# A nanobody against ribonuclease VapC22

The surface this nanobody covers on the bacterial ribonuclease VapC22 is built from helices and adjoining loops. It mixes leucine, valine, alanine and tyrosine with charged, mostly acidic side chains.

Target: MKLLLDTHTLLWLVEGDAKLTERAADVVADSEAELFLSPASCWELGIKVGLGKIQLQEPLVDYLHDAVRLYELTVLPIGFAHVARVATLPHHHKDPFDRLLVAQALENGLTLLSGDKQLDAYGVARIW

Starting nanobody: QVQLVESGGGLVQAGGSLRLSCAASGFYDNLRIMAWFRRAPGKEREFVAAIIVLVGKTYYADSVKGRFTISRDHAKNTVSLQMNSLRPEDTAVYYCAAPERLSSRFYRPEVYDYWGQGTRVTVSA

Modelled complex:
């Protein structure tokens, strides 16, 4: 299964947060799972750290490298096809990071690993 | 205080199986990763296996992949190592270990803060 993480899911995986559901934990632990991380989620995290809304126990660069290595994440670059897809998405909500994640998921056939039920309106596959 | 106690070591013939257990106390909400290391006589500790306890994601040294399985039991607060198809080169003292914080360098013994006293495994020809 090919899974794309959102920003909160990344944080809960690295911190070991109990907000991660048993279903989400099971799919992440599956040896056949392929886990993807978007630069959009990395950018959103950087904004929140810079604003003081999130405090990390290490520098952001080290945090991201540790997460990628620990969970064997594949960083999925943002391409022109993803950007073009965003332009055609319905306007169900305004969050640019979520809309880009939806576009990447749809374009690449990925399932979102996200607790945000609002994303279902885009017709993207989602597990939580 | 975190305390780790290994059990299940012993003498076994080559090709046989053995199951080790590591009981952890003093961990309630912060147990993140548990690992097994081993030390053969005259050698340094080497990584065997690790598990991210909350998630259940596992990691193995190449030398044990397909033969050893690390698992967790939340109800008993234990981590186990099932060792199958044992070879004489698996002879070692096996230690469970836990770090204070999660690290991508989990295969290095230097990142582990808590160690059990070890349990001896001897694999005879």
């Amino acid at each position: 299964m090919k899974l794309l993480l959102d920003t909160h899911t990344l944080l809960w995986l690295v911190e070991g947060d109990a907000k991660l559901t048993e279903r989400a934990a099971d799919v992440v632990a599956d040896s056949e799972a392929e886990l993807f991380l978007s630069p959009a989620s990395c950018w959103e995290l950087g904004i929140k750290v810079g604003l003081g809304k999130i405090q990390l126990q290490e520098p952001l660069v080290d945090y991201l490298h540790d997460a990628v290595r620990l969970y064997e994440l594949t960083v999925l670059p943002i391409g022109f096809a993803h950007v073009a897809r965003v332009a055609t998405l319905p306007h169900h909500h305004k969050d640019p990071f979520d809309r880009l994640l939806v576009a990447q998921a749809l374009e690449n056939g990925l399932t979102l690993l996200s607790g945000d039920k609002q994303l279902d309106a885009y017709g993207v596959a989602r597990i939580w | 205080q975190v305390q780790l106690v290994e059990s299940g070591g012993g003498l076994v013939q080559a090709g046989g199986s053995l199951r080790l257990s590591c009981a952890a106390s003093g961990f309630y909400d912060n147990l993140r990763i548990m690992a097994w290391f081993r030390r053969a006589p005259g050698k340094e500790r080497e990584f065997v296996a690790a598990i991210i306890v909350l998630v259940g994601k596992t990691y193995y040294a190449d030398s044990v992949k397909g033969r050893f399985t690390i698992s967790r039991d939340h109800a008993k607060n234990t981590v186990s190592l099932q060792m199958n198809s044992l070879r004489p080169e698996d002879t070692a003292v096996y230690y469970c270990a836990a770090p204070e914080r999660l690290s991508s360098r989990f295969y290095r013994p230097e990142v582990y803060d808590y160690w059990g006293q070890g349990t001896r495994v001897t694999v005879s020809a």

Every structure here is modelled, and every verdict on binding is a prediction from those models, not a measurement. Numbering is sequential along each chain and follows no antibody scheme. Each mutant is compared with the parent, the best design so far.

## R32G/G56N

Say we engineer R32G/G56N into the binder: gain, loss, or no real change? A large predicted loss. In the parent, Arg32 of CDR1 hydrogen-bonds to the backbone of target Glu15, while Gly56 of CDR2 grazes target Ala29. The mutant has no reliable bound structure. Losing the hydrogen bond may matter, but the two mutations cannot be separated.

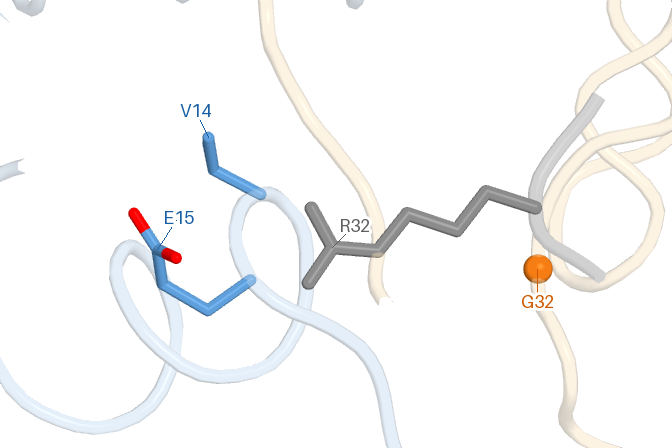
R32G beside target Val14 and Glu15, with the old side chain gray, the new residue orange and the target blue. Dashes in these pictures mark polar contacts in a single prediction; the text follows the consensus of the predictions, so the two can differ.

## P99M

How does P99M alter the interaction? It is predicted to enhance it. Neither proline nor methionine at this CDR3 position touches the target consistently, so contacts do not explain the gain. P99M is carried forward.

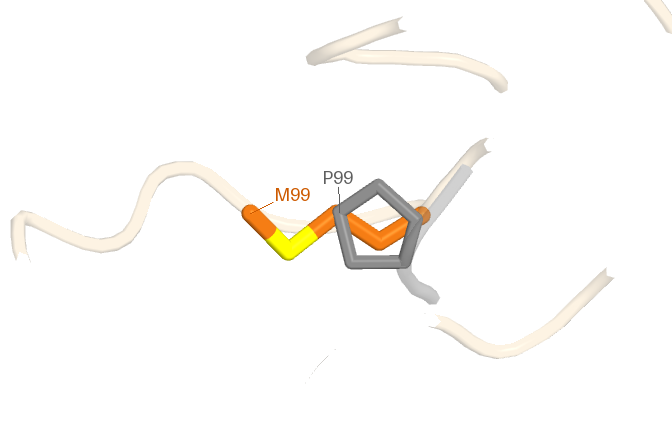
P99M, with no target residue near enough to draw.

## I52L/V55I

Does I52L/V55I help or harm binding? It harms predicted binding badly. In CDR2, Leu52 still meets target Leu70 and Tyr71. Ile55 trades target Ala25 for Ala29 and Tyr71, and the binder's Leu54 leaves target Gly16. Both mutations preserve hydrophobicity, which suggests that shape matters here.

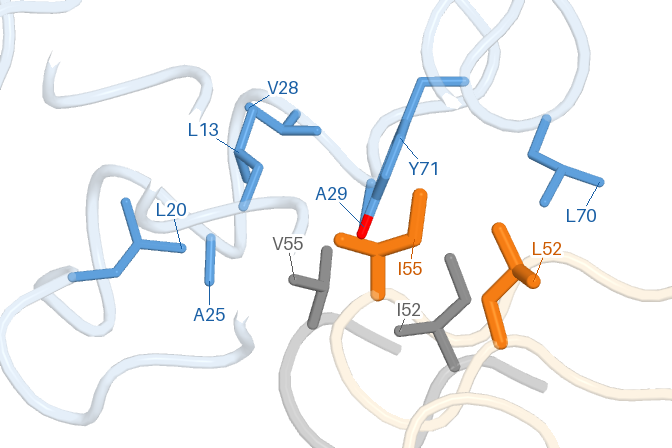
I52L/V55I among target residues including Ala25, Val28, Ala29, Leu70 and Tyr71.

## L54D/S104P

With L54D/S104P, does the binder hold on any differently? Yes, its predicted hold is far weaker, and its placement becomes uncertain. The parent's Leu54 rests on target Gly16 and Asp17, and Ser104 in CDR3 hydrogen-bonds to target Asp66. Aspartate may be repelled by Asp17, while proline cannot donate a hydrogen bond; either could contribute.

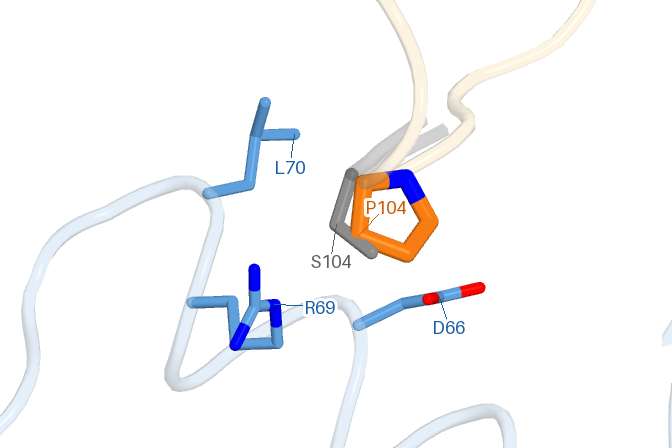
S104P overlaid on the parent's pose, near target Asp66, Arg69 and Leu70.

## I52K

True or false: I52K would outperform the parent? False, it is predicted to fall far short. Ile52 lies against target Leu70 and Tyr71, whereas the lysine mutant finds no dependable position. A charge is probably costly among these hydrophobic side chains.

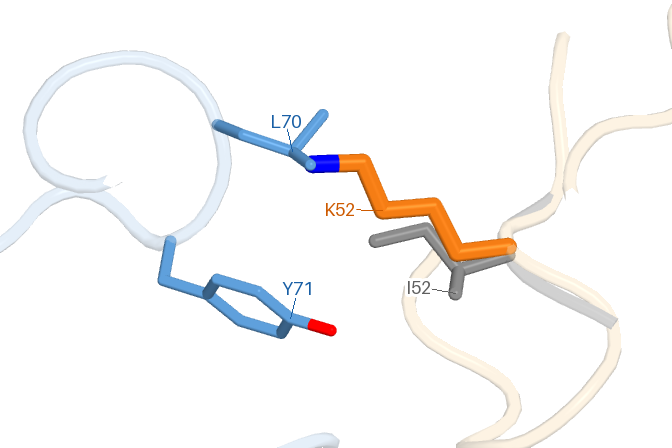
I52K overlaid on the parent's pose, beside target Leu70 and Tyr71.

## S104Y

Say we introduce S104Y: gain, loss, or no real change? No real change is predicted. Tyrosine gives up the hydrogen bond to target Asp66 but still touches both it and Arg69. Perhaps the ring's contact compensates. Serine stays.

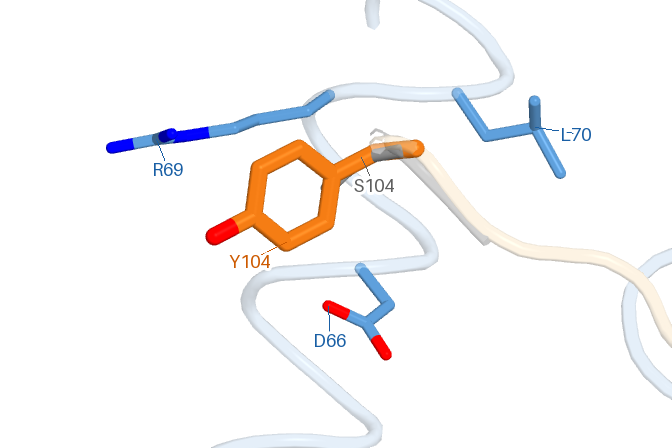
S104Y with target Asp66, Arg69 and Leu70.

## S103T/F106Y

What does S103T/F106Y do to the interaction? It strengthens it in the model. In CDR3, Thr103 brushes target Asp66 as well as Leu70, and Tyr106 leans on Leu70 as phenylalanine does in the parent. These small differences single out neither mutation, and both are carried forward.

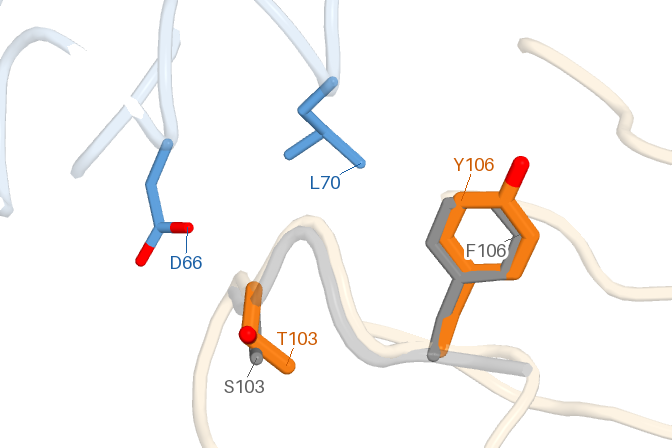
S103T/F106Y beside target Asp66 and Leu70.

## S104T

Is S104T a help or a harm? A harm to predicted binding. Threonine remains against target Asp66 and Arg69 but loses the hydrogen bond to Asp66. Its extra methyl group may turn the hydroxyl away without offering much in return.

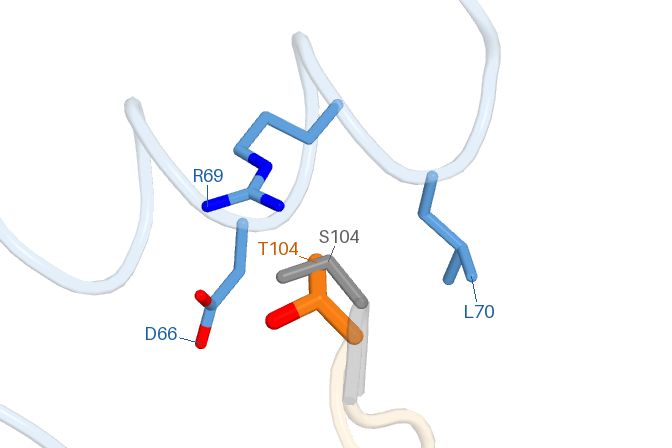
S104T with target Asp66, Arg69 and Leu70.

## N30S/L54N

If we swap in N30S/L54N, does the grip change? Not really, by prediction, so the parent stays. Position 30 in CDR1 has no lasting target contact either way. Leu54 sits against target Gly16 and Leu20, whereas Asn54 only skims Trp12 and Gly16, and binder Val55 picks up target Val28. Leucine therefore seems dispensable at 54.

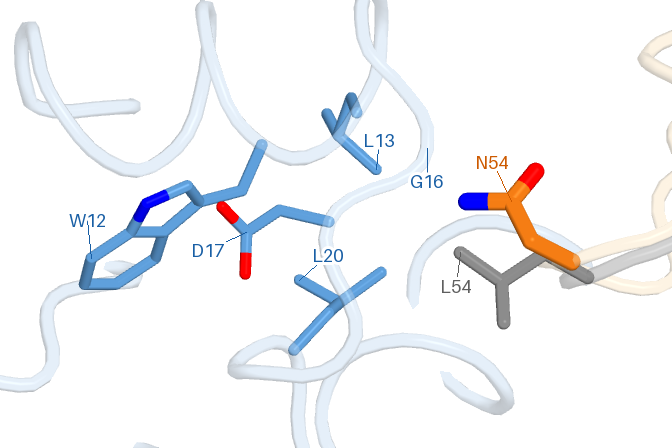
L54N near target Trp12, Gly16, Asp17 and Leu20.

## Y59L

True or false: Y59L would beat the parent? False, its computed binding is far worse. Tyr59 in CDR2 touches target Leu70 and hydrogen-bonds to its backbone. Leucine keeps that touch and reaches target Glu72, but has no hydroxyl for the bond. Binder Tyr107 also gains contact with target Arg69, apparently too little to compensate.

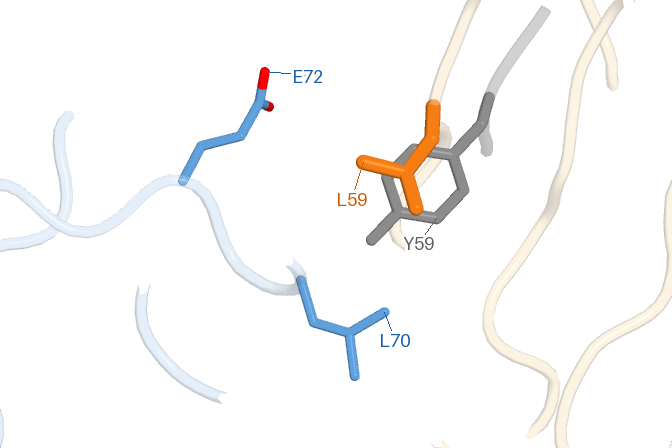
Y59L beside target Leu70 and Glu72.

## I33M

Suppose we build in I33M: gain, loss, or neither? A predicted gain. Ile33 in CDR1 makes no consistent contact, and methionine just reaches target Leu70. Elsewhere, binder Val55 gains target Val28 and Ala29, while Ser104 exchanges packing against target Asp66 for a backbone hydrogen bond to it. The benefit may be indirect, through better seating of the other loops. I33M is carried forward.

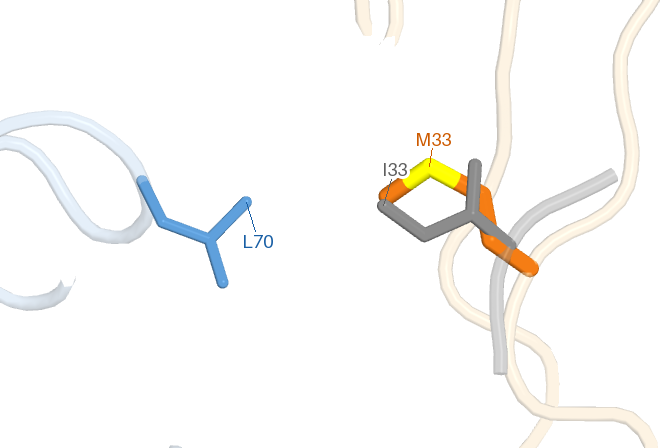
I33M beside target Leu70.

## S104R

How does S104R affect the interaction? It greatly diminishes it in the model. Arginine forms salt bridges with target Asp62 and Asp66 and reaches His65, yet binder positions 104 and 52 both lose target Leu70. The long side chain may shift the binder off this hydrophobic contact, at a cost that exposed charge pairs cannot repay.

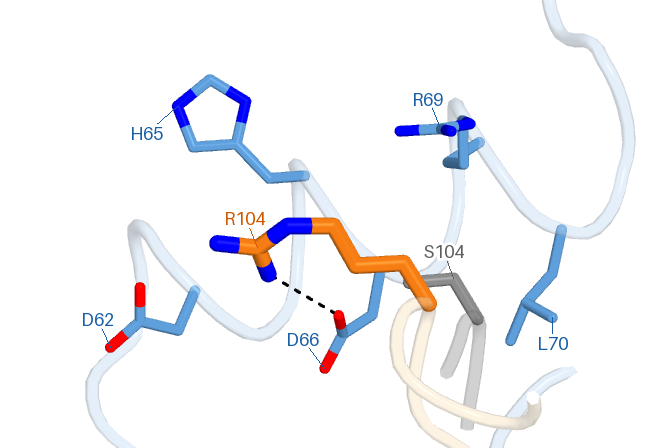
S104R with target Asp62, His65, Asp66, Arg69 and Leu70.

## S104W

Does S104W help or harm? It harms predicted binding. Tryptophan still hydrogen-bonds to target Asp66 and touches Arg69, but lacks serine's backbone hydrogen bond to Asp66 and its contact with Leu70. The double ring may fit less well, although the tie with tyrosine argues against size alone.

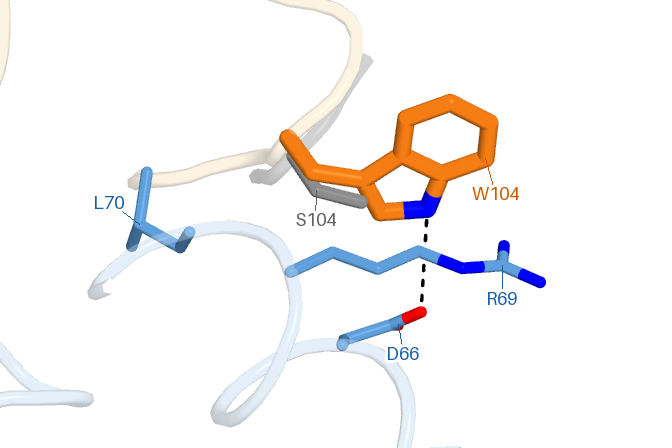
S104W with target Asp66, Arg69 and Leu70.

## I52Y/L102H

Does the I52Y/L102H mutant hold the target any differently? Yes, it is expected to hold far less well, and no trustworthy complex emerges. In the parent, Ile52 covers target Leu70 and Tyr71, while Leu102 of CDR3 spans target Val14 and Leu70. Rigid, more polar rings may suit this patch poorly, though neither mutation is tested alone.

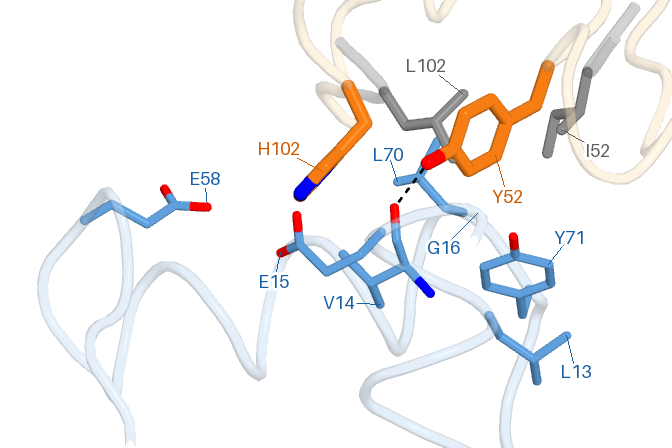
I52Y/L102H among target residues including Val14, Leu70 and Tyr71.

## V55M/S104H

True or false: V55M/S104H would outdo the parent? False, it is predicted to do far worse. Met55 keeps target Ala25, Val28 and Ala29 and adds Tyr71. His104 retains a hydrogen bond to target Asp66 but loses the backbone one. Crowding is possible, but the largely preserved contacts hardly explain so large a drop.

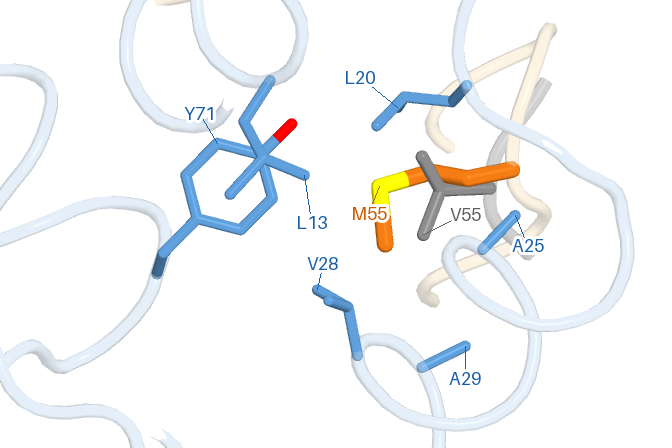
V55M near target Ala25, Val28, Ala29 and Tyr71.

## I52M/L102V

How does I52M/L102V change the interaction? It sharply weakens the modelled binding. Met52 retains target Leu70 and Tyr71, but the shorter Val102 no longer reaches target Val14. Binder Leu54 also loses target Asp17, and Val55 loses target Ala25 and Ala29, suggesting that the pair loosens CDR2 as well.

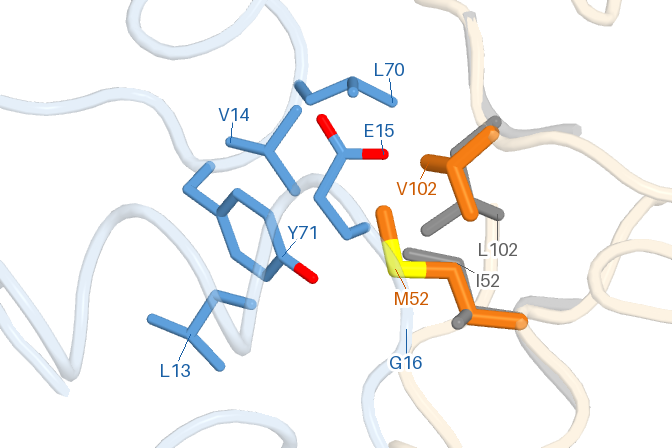
I52M/L102V among target residues including Val14, Leu70 and Tyr71.

## Y59D

Does Y59D help the binder or harm it? It does great harm to predicted binding. Aspartate loses both tyrosine's contact with target Leu70 and the hydrogen bond to its backbone, and binder Ser104 slips off Leu70 too. Together with Y59L, this suggests that position 59 needs a hydrogen-bond donor with long reach.

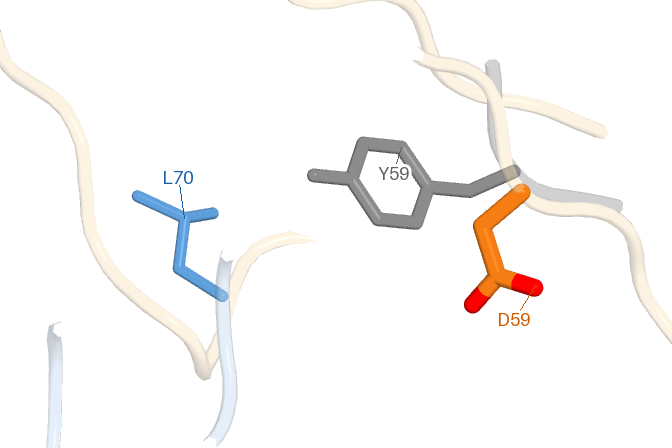
Y59D beside target Leu70.

## I33M/P99M/S103T/F106Y

The best design overall carries I33M/P99M/S103T/F106Y. It is predicted to bind far better than the start, with a confidently modelled interface.

Final nanobody: QVQLVESGGGLVQAGGSLRLSCAASGFYDNLRMMAWFRRAPGKEREFVAAIIVLVGKTYYADSVKGRFTISRDHAKNTVSLQMNSLRPEDTAVYYCAAMERLTSRYYRPEVYDYWGQGTRVTVSA

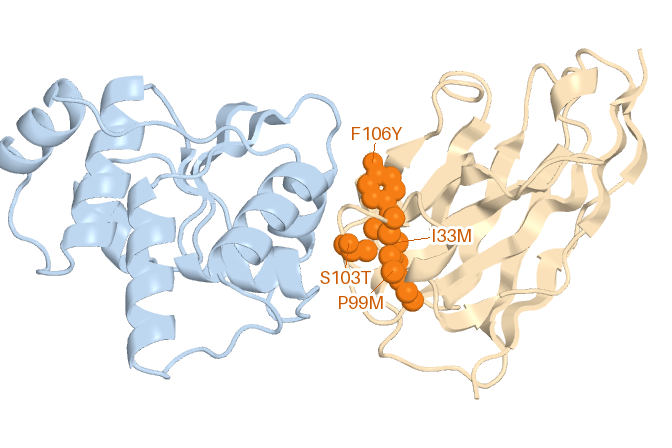
The final complex, with the target pale blue, the binder pale orange and the I33M/P99M/S103T/F106Y side chains as orange spheres.

## What does VapC22 want from a binder?

The predictions favor a closely fitted hydrophobic cover over target Leu70 and its surroundings: Ile52 on target Leu70 and Tyr71, Leu102 on target Val14 and Leu70, and compact Val55 on target Ala25, Val28 and Ala29. Every mutant altering these binder positions fares far worse, although only I52K is tested alone.

Around that cover, they favor Tyr59 for its bond to the target's Leu70 backbone, and Ser104 for its bonds to target Asp66. Only tyrosine matches serine at 104, in an earlier parent. Binder Arg32 bonds to the target's Glu15 backbone, and Lys57, never varied, forms a salt bridge with target Glu72.

The predicted gains lie at or beyond the interface's edge, with binder Met33, Met99 and the Thr103/Tyr106 pair, and position 54 appears to tolerate neutral asparagine. The models argue against charging or reshaping the hydrophobic center, removing Tyr59, or trading contact with target Leu70 for extra salt bridges.